Interviewer: The target is a bacterial transcription regulator PadR N-terminal domain-containing protein: MKVENTQVQMRKGILEFCILEIIARGEVYASDMLEELTAARMIVVEGTLYPLLTRLKNAGLLDYTWKESTSGPPRKYYTLTPDGQEFLHQLRLTWEEVQDSIRIIRQKPHAPAAATPAPLTVAPPDAPSPPDALL

The starting antibody Fv, numbered sequentially along each chain, is: VH: QVQLQQSGAELMNPGASVKISCKSTGYDFARYAMEWVKQRPGHGLEWMGEILILKGKTNHNEKFKGKAIFTADASSNTAYMELSSLTSEDSAVYYCARQDNDLDIGFDYWGQGTLVTVSA VL: DVLMTQTPLSLPVSLGDQASISCRSSQTVQDSKGSNYLEWYLQKPGQSPKLLIYKSFLLRSGVPDRVSGSGSGTDFTLKISRVEAEDLGVYYCFQYGHNPPTFGGGTKLEIK

Predicted complex (target, then binder):
């Protein structure tokens, strides 16, 4: 199992959550999202951002409108739909639960320096259930 | 998939006029602006002006007013620049480039360039 | 017009070196929101310029992450952490916070 595959899955869900959080604060342009994500050390290029925005729009979680610009062609700006607001609310709750779960597990007292049981001889389940959460 | 295809090189006499085309594919032409850039050896890159396709509005670098005219034909997805009263100072490579106002990018895609040579 | 001054004019390097190119504008290119209207382009011989960096620090899709931009206001830097052959060419900074938009004079990144 390559760690890169797991990292991609973890980041994908977190990235979508961050995008929804940015849009929820107000009307935003794609350039605003890229600036904010990059400043938060989530390096994202437009080639990754636009497919995600399209998928979230097709899922009914966000929408855009064209806004006139004084310096050029009209710009798309993005807003959450009512379904998007509710989806984000649920994600916030889930994120808090995940943070708490990880904190509890990581703070568990260090086990004595005894040998760890040998790996199981029983095959693991074929695949973990797909997560319903963005993680 | 966004492509800007410019017309071929031109060899011109002084005092003539030339019209350069820039054909666009792979995007909604009317939703963008087309930019024009001059590159002359020893003089770097110069922004000449633009056309906002949907409204037909043009903006010029003052230096090129009276030298360059920008037009577009939305039915053929083609932008044009016409240069008049050619002199040796007009010998350059001319680029069209697309402005992306959504990302605040000046030139996100460029044509291949059109060499204009004005004989001495 | 806003003058864009690039230094150095020529930057000879060995492959694998770090490279750093400076761009200074005669006026701030930062808007009231803090966004910097500063871009970096690379032009290889016989090709049109290619966008690398926009908004002073945002990486264009397809550009390797060894390329980065920084700076604000009037002073900007492009860095390449490990120069490769595909990085060679002429780098231009470009501002469009003021009309007319203007380019720097260029910096040639070349092999020693």
């Amino acid at each position: 199992m390559k760690v890169e595959n797991t990292q991609v899955q973890m980041r994908k869900g977190i990235l979508e959550f961050c995008i929804l959080e940015i849009i929820a604060r107000g009307e935003v342009y794609a350039s605003d999202m890229l600036e904010e994500l990059t400043a938060a050390r989530m390096i994202v290029v437009e080639g990754t951002l636009y497919p995600l925005l399209t998928r979230l729009k097709n899922a009914g979680l966000l929408d855009y409108t064209w806004k006139e610009s004084t310096s050029g062609p009209p710009r798309k700006y993005y807003t959450l739909t009512p379904d998007g607001q509710e989806f984000l609310h649920q994600l916030r709750l889930t994120w808090e639960e995940v943070q708490d779960s990880i904190r509890i597990i990581r703070q568990k007292p260090h086990a004595p320096a005894a040998a760890t049981p040998a790996p199981l001889t029983v095959a693991p389940p074929d695949a973990p259930s797909p997560p319903d959460a963005l993680l | 998939q966004v492509q800007l295809q410019q017309s071929g090189a031109e060899l011109m006499n002084p005092g003539a006029s030339v019209k350069i085309s820039c054909k666009s594919t792979g995007y909604d032409f009317a939703r963008y602006a087309m930019e024009w850039v001059k590159q002359r050896p020893g003089h770097g890159l110069e922004w000449m002006g633009e056309i906002l396709i949907l409204k037909g509005k043009t903006n010029h670098n003052e230096k090129f007013k009276g030298k360059a005219i920008f037009t577009a034909d939305a039915s053929s997805n083609t932008a044009y620049m016409e240069l008049s009263s050619l002199t040796s100072e007009d010998s350059a490579v001319y680029y069209c480039a697309r402005q992306d106002n959504d990302l605040d990018i000046g030139f996100d895609y460029w044509g291949q360039g059109t060499l204009v040579t004005v004989s001495a | 017009d806003v003058l864009m001054t690039q230094t150095p004019l020529s930057l000879p390097v060995s492959l694998g070196d770090q490279a750093s190119i400076s761009c200074r504008s005669s006026q701030t290119v930062q808007d009231s929101k803090g966004s910097n209207y500063l871009e970096w382009y690379l032009q290889k011989p016989g090709q049109s310029p290619k966008l690398l960096i926009y908004k002073s620090f945002l990486l264009r899709s397809g550009v390797p992450d060894r390329v980065s931009g920084s700076g604000s206001g009037t002073d900007f830097t492009l860095k390449i952490s490990r120069v490769e052959a595909e990085d060679l060419g002429v780098y231009y900074c470009f501002q469009y916070g003021h009309n007319p938009p203007t380019f720097g004079g260029g910096t040639k990144l070349e092999i020693k």

Designer: Every structure and outcome here comes from computational prediction, not measurement.

Interviewer: The first mutant is H:A30L, with H: marking the heavy chain, L: the light, and target residues unprefixed. H:Ala30, in CDR-H1, has no stable target contact. What happens?

Designer: It ranks about level, so the baseline stays. Leucine makes no lasting contact either.

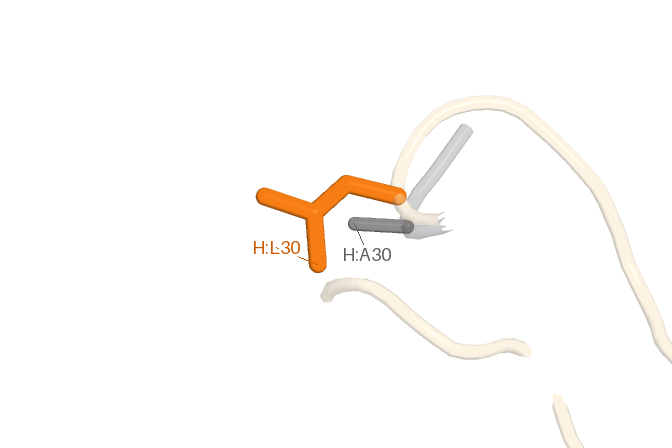
H:A30L, with no target residue near enough to draw; close-ups show old side chains gray, new ones orange and target residues blue. Only one of the repeated predictions is pictured each time, with dashes for its possible hydrogen bonds; a bond that most other predictions lack is treated as absent in the text.

Interviewer: What about H:L52N/L:V29L? H:Leu52 in CDR-H2 rests against Gly72, while L:Val29 in CDR-L1 has no regular partner.

Designer: That is a predicted gain, and the new baseline. H:Asn52 only grazes Gly72 and Pro73, L:Leu29 remains out of contact, and H:Asn101 gains a hydrogen bond to Ser71. A polar residue may suit this serine-containing target loop, but neither mutation is isolated.

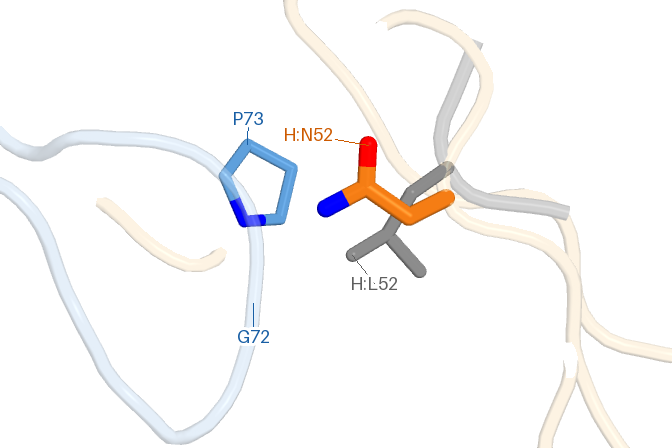
H:L52N beside Gly72 and Pro73.

Interviewer: L:K55Y/L:S61T changes CDR-L2. L:Lys55 packs and forms a salt bridge with Glu35; L:Ser61 lies against Val45 and Glu46, hydrogen-bonding to Glu46 through its backbone.

Designer: It ranks far worse, with no reliable pose. Tyrosine cannot supply lysine's positive charge, a plausible cause, though threonine may contribute.

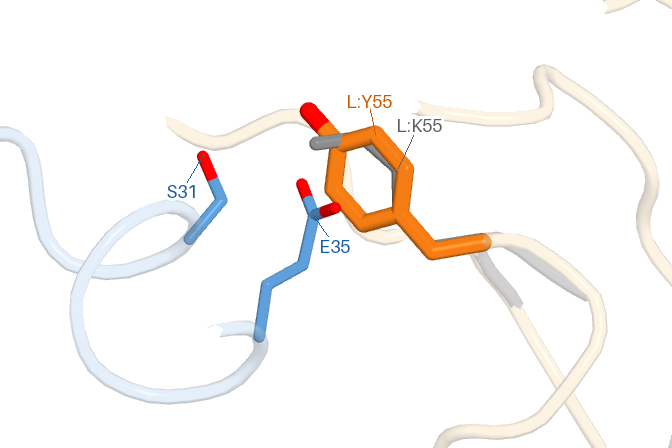
L:K55Y overlaid on the baseline pose, near Ser31 and Glu35.

Interviewer: And H:Q99R, in CDR-H3, where glutamine just brushes Pro73?

Designer: A large predicted loss. The model cannot place this mutant confidently. Perhaps a long, charged arginine is hard to accommodate beside the target loop.

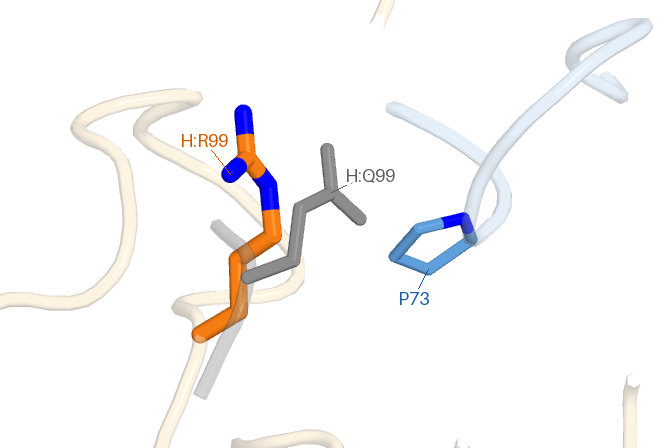
H:Q99R next to Pro73.

Interviewer: H:F107L shrinks a CDR-H3 residue with no persistent target contact. Does it matter?

Designer: The prediction is essentially unchanged, and phenylalanine stays. Leucine is also out of contact, and presumably hydrophobic enough to substitute.

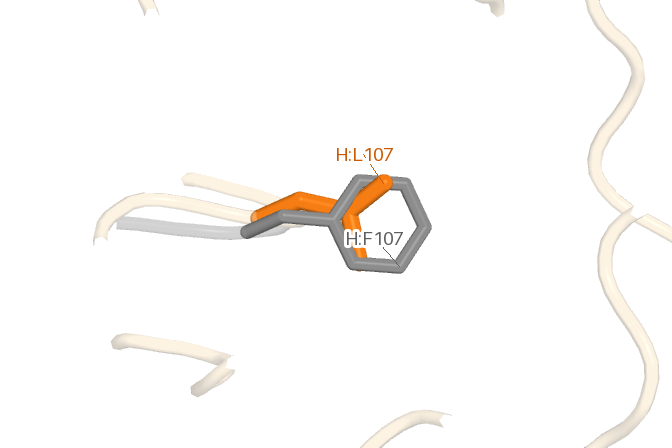
H:F107L, with no target residue close enough to show.

Interviewer: Take L:L58S/L:R60Q, in CDR-L2. L:Leu58 packs against Leu34, Glu35 and Thr38 on a target helix. L:Arg60 leans on Glu46 and forms a salt bridge with it.

Designer: This is predicted to impair binding severely, and no dependable pose emerges. Serine offers little nonpolar surface and glutamine has no charge, so either could be responsible.

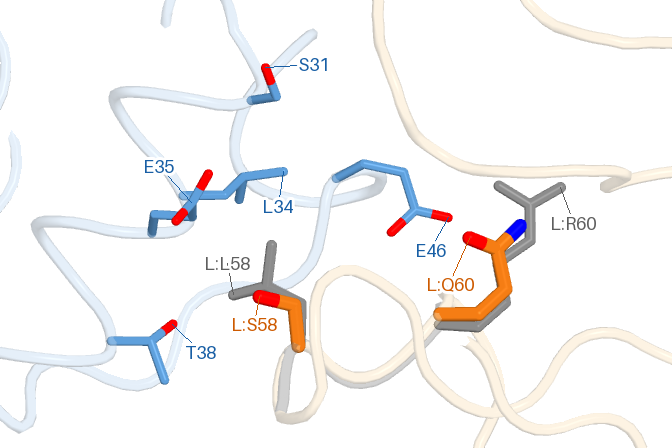
L:L58S/L:R60Q overlaid on the baseline pose, with Leu34, Glu35, Thr38 and Glu46.

Interviewer: How about H:D104E/L:K55V? H:Asp104 in CDR-H3 hydrogen-bonds to Ser31 and forms a salt bridge with Arg75, while L:Lys55 pairs with Glu35.

Designer: It comes out far behind in the prediction, and its placement is uncertain. Glutamate keeps the charge but reaches farther; valine removes the charge facing Glu35. Both L:Lys55 replacements fit a need for that salt bridge, though neither comes alone.

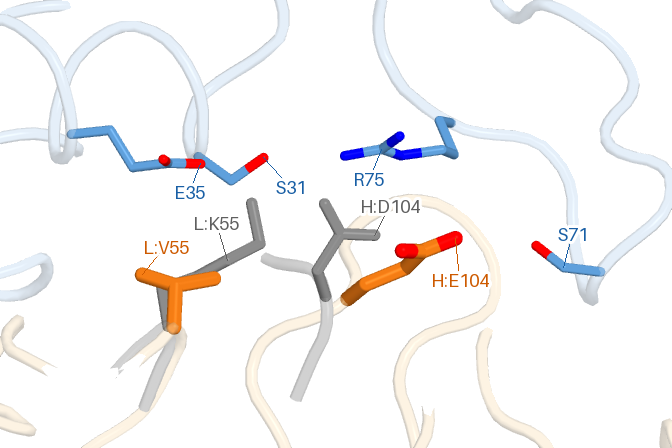
H:D104E/L:K55V overlaid on the baseline pose, with Ser31, Glu35, Ser71 and Arg75.

Interviewer: Consider H:N101T/L:S61W. H:Asn101 in CDR-H3 hydrogen-bonds to Ser69, Ser71 and the Pro73 backbone, packs against Gly72, Pro73 and Arg75, and bonds to Arg75 through its own backbone. L:Ser61 meets Val45 and Glu46.

Designer: The pair is expected to reduce affinity sharply. H:Thr101 keeps only the Pro73 and Arg75 packing and the backbone bond to Arg75. H:Asp102 loses a bond to the Lys76 backbone, though L:Lys55 gains one to Ser31. L:Trp61 preserves serine's contacts, so I suspect the missing asparagine amide, which can both donate and accept hydrogen bonds.

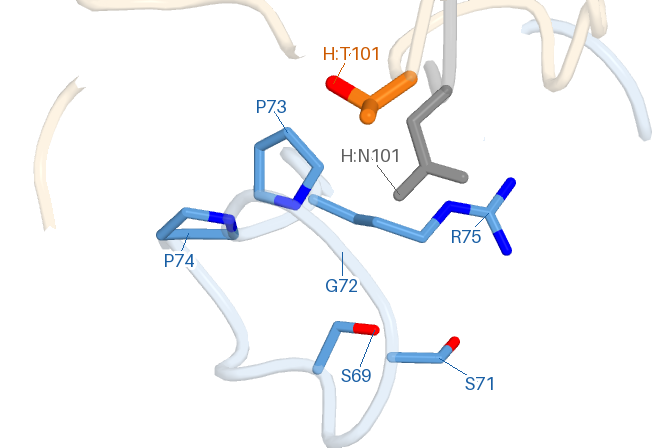
H:N101T with Ser69, Ser71, Gly72, Pro73 and Arg75.

Interviewer: What does L:L58M do, where leucine sits against Leu34, Glu35 and Thr38?

Designer: It ranks worse. Methionine touches the same residues, but the framework's L:Tyr54 loses its hydrogen bond to Glu46. Leucine's branched shape may seat this region better than a flexible chain does.

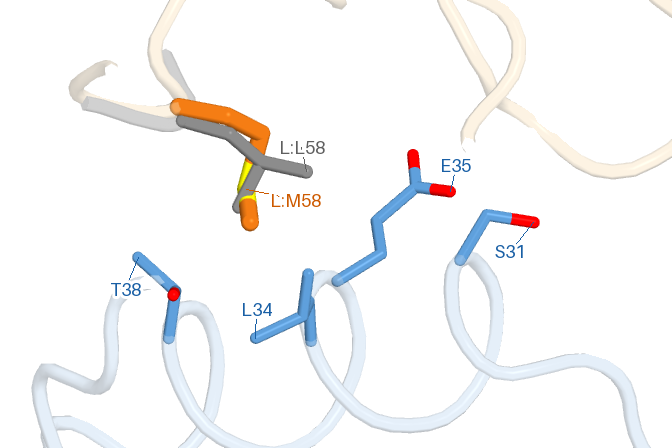
L:L58M against Ser31, Leu34, Glu35 and Thr38.

Interviewer: In H:Y32W/H:N52G, the CDR-H1 tyrosine lightly touches Pro73, and the asparagine skims Gly72 and Pro73. The result?

Designer: The predicted loss is large. Tryptophan still only grazes Pro73, glycine loses contact, and the bond from H:Asn101 to Ser71 disappears. That bond arrives and leaves with H:Asn52, suggesting a supporting role, although tryptophan's bulk could also interfere.

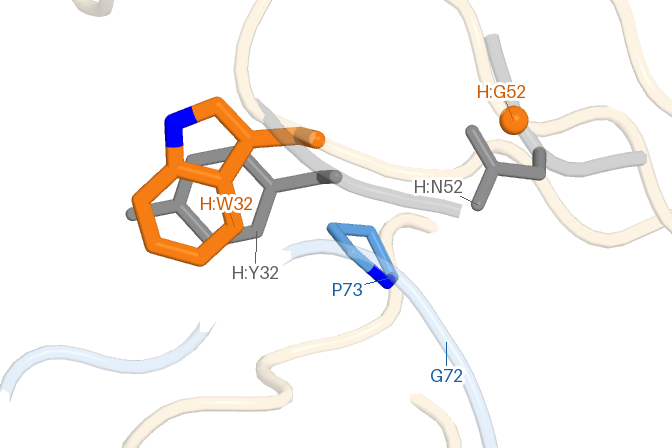
H:Y32W/H:N52G near Gly72 and Pro73.

Interviewer: Now H:D102S/L:L59F. H:Asp102 in CDR-H3 hydrogen-bonds to Tyr50 and the Lys76 backbone, and its own backbone bonds to Arg75. L:Leu59 in CDR-L2 has marginal contact with Val45 and Glu46.

Designer: This mutant ranks much worse and has no trustworthy pose. Serine may be too short for aspartate's side-chain bonds, or phenylalanine may crowd its surroundings.

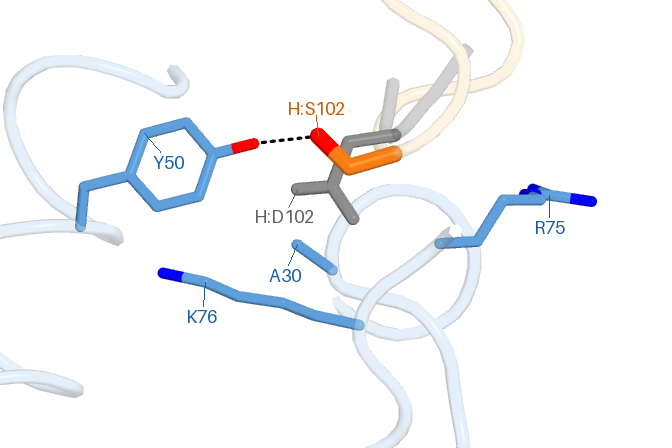
H:D102S with Ala30, Tyr50, Arg75 and Lys76.

Interviewer: H:A30L returns in H:A30L/L:Y96H. Neither H:Ala30 nor L:Tyr96, in CDR-L3, consistently touches the target.

Designer: Together they are predicted to improve binding, and both join the baseline. Neither new residue makes stable contact, but L:Lys33 gains a salt bridge to Asp32. Since H:A30L alone is neutral on the starting design, an indirect effect of histidine seems likelier, though unproven.

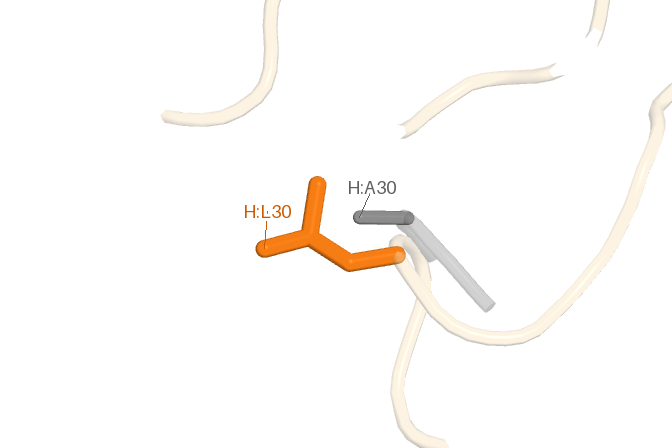
H:A30L, with no target residue within drawing range.

Interviewer: And H:G106K, at a CDR-H3 glycine with no steady partner on the target?

Designer: It comes out ahead in the prediction and is carried forward. Lysine has no steady partner either, so contacts don't explain the gain. It might restrain the loop or complement the target's nearby acidic residues.

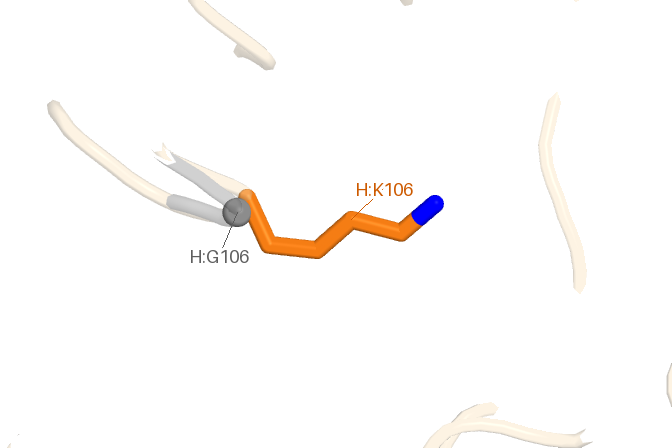
H:G106K, with no target residue near enough to appear.

Interviewer: What if that non-contacting lysine becomes proline, H:K106P?

Designer: That gives a predicted loss. Proline also stays clear of the target, and L:Lys55 stops packing against Glu35. Proline may bend the loop unfavorably, or the charge may be missed.

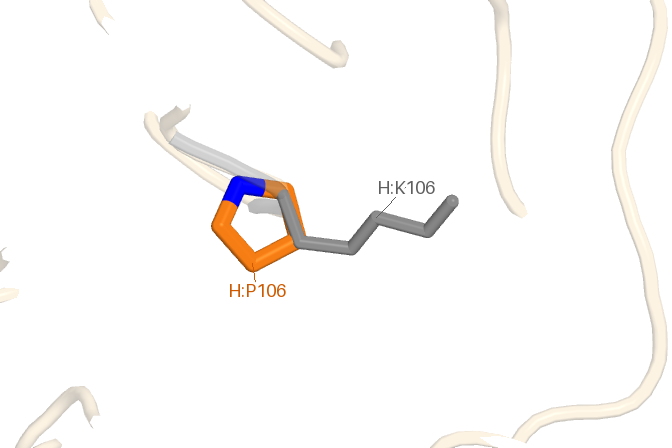
H:K106P, shown without target residues because none is close.

Interviewer: Then H:Q99T/L:S61V. In this baseline, H:Gln99 hydrogen-bonds to the Ser71 backbone, while L:Ser61 touches Val45 and keeps its backbone bond to Glu46.

Designer: It falls far behind in the prediction. Threonine loses target contact, and valine merely packs against Glu46. H:Ala33 also leaves Pro73, and the salt bridge from H:Asp104 to Arg75 disappears. Threonine may be too short, and valine's branching may disturb the backbone; their effects cannot be separated.

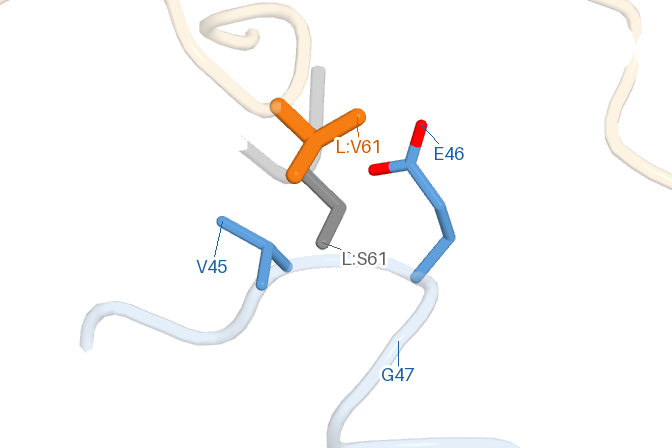
L:S61V beside Val45, Glu46 and Gly47.

Interviewer: What about H:D102G/H:D104N? H:Asp102 bonds to Tyr50, Arg75 and Lys76, and H:Asp104 forms its salt bridge with Arg75.

Designer: It is expected to reduce affinity. Glycine retains only the backbone bond to Arg75, and asparagine replaces the salt bridge with a hydrogen bond, while L:Ser61 regains packing against Glu46. The acidic side chains probably help, but a pose survives without them, so losing H:Asp102 may not explain all of the H:D102S/L:L59F result.

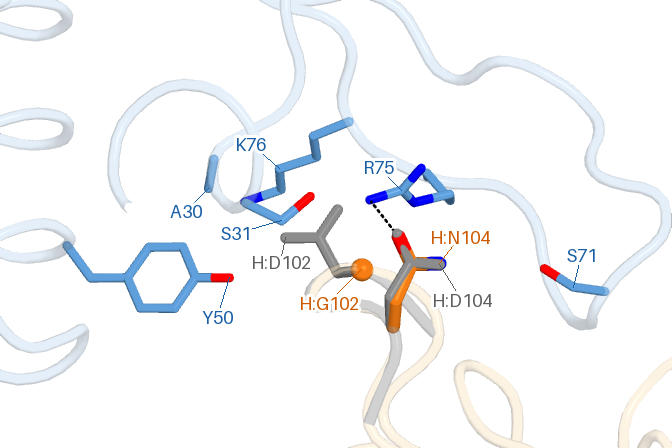
H:D102G/H:D104N with Ser31, Tyr50, Arg75 and Lys76.

Interviewer: Which design is best overall?

Designer: The one carrying H:A30L/H:L52N/H:G106K/L:V29L/L:Y96H. It ranks far better than the start, with a confidently predicted interface.

Its sequence is: VH: QVQLQQSGAELMNPGASVKISCKSTGYDFLRYAMEWVKQRPGHGLEWMGEINILKGKTNHNEKFKGKAIFTADASSNTAYMELSSLTSEDSAVYYCARQDNDLDIKFDYWGQGTLVTVSA VL: DVLMTQTPLSLPVSLGDQASISCRSSQTLQDSKGSNYLEWYLQKPGQSPKLLIYKSFLLRSGVPDRVSGSGSGTDFTLKISRVEAEDLGVYYCFQHGHNPPTFGGGTKLEIK

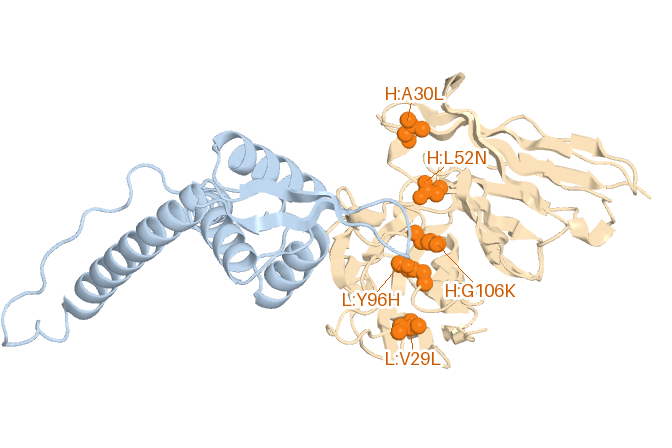
The final complex, with the target pale blue, the binder pale orange and side chains that differ from the start as orange spheres.

Interviewer: What does this target want from a binder?

Designer: The predictions favor a polar CDR-H3 along the stretch from Ser69 to Lys76: amides at H:Gln99 and H:Asn101, and short acids at H:Asp102 and H:Asp104, facing Tyr50 and Arg75. Between those acids, H:Leu103 packs against Ala30, Glu46 and Tyr50, though it is never varied.

On the light chain, they favor positive charges opposite the target's acids: L:Lys33 for Asp32, L:Lys55 for Glu35 and L:Arg60 for Glu46. L:Leu58 supplies branched, nonpolar packing beside L:Phe57, while L:Tyr54 and the L:Ser61 backbone hydrogen-bond to Glu46.

They disfavor arginine in place of H:Gln99, methionine for L:Leu58 and proline for H:Lys106. Removing the charge pairs or the H:Asn101 amide also looks costly, although that evidence comes from paired mutations. The predicted gains come from keeping this core and changing positions with little or no direct contact.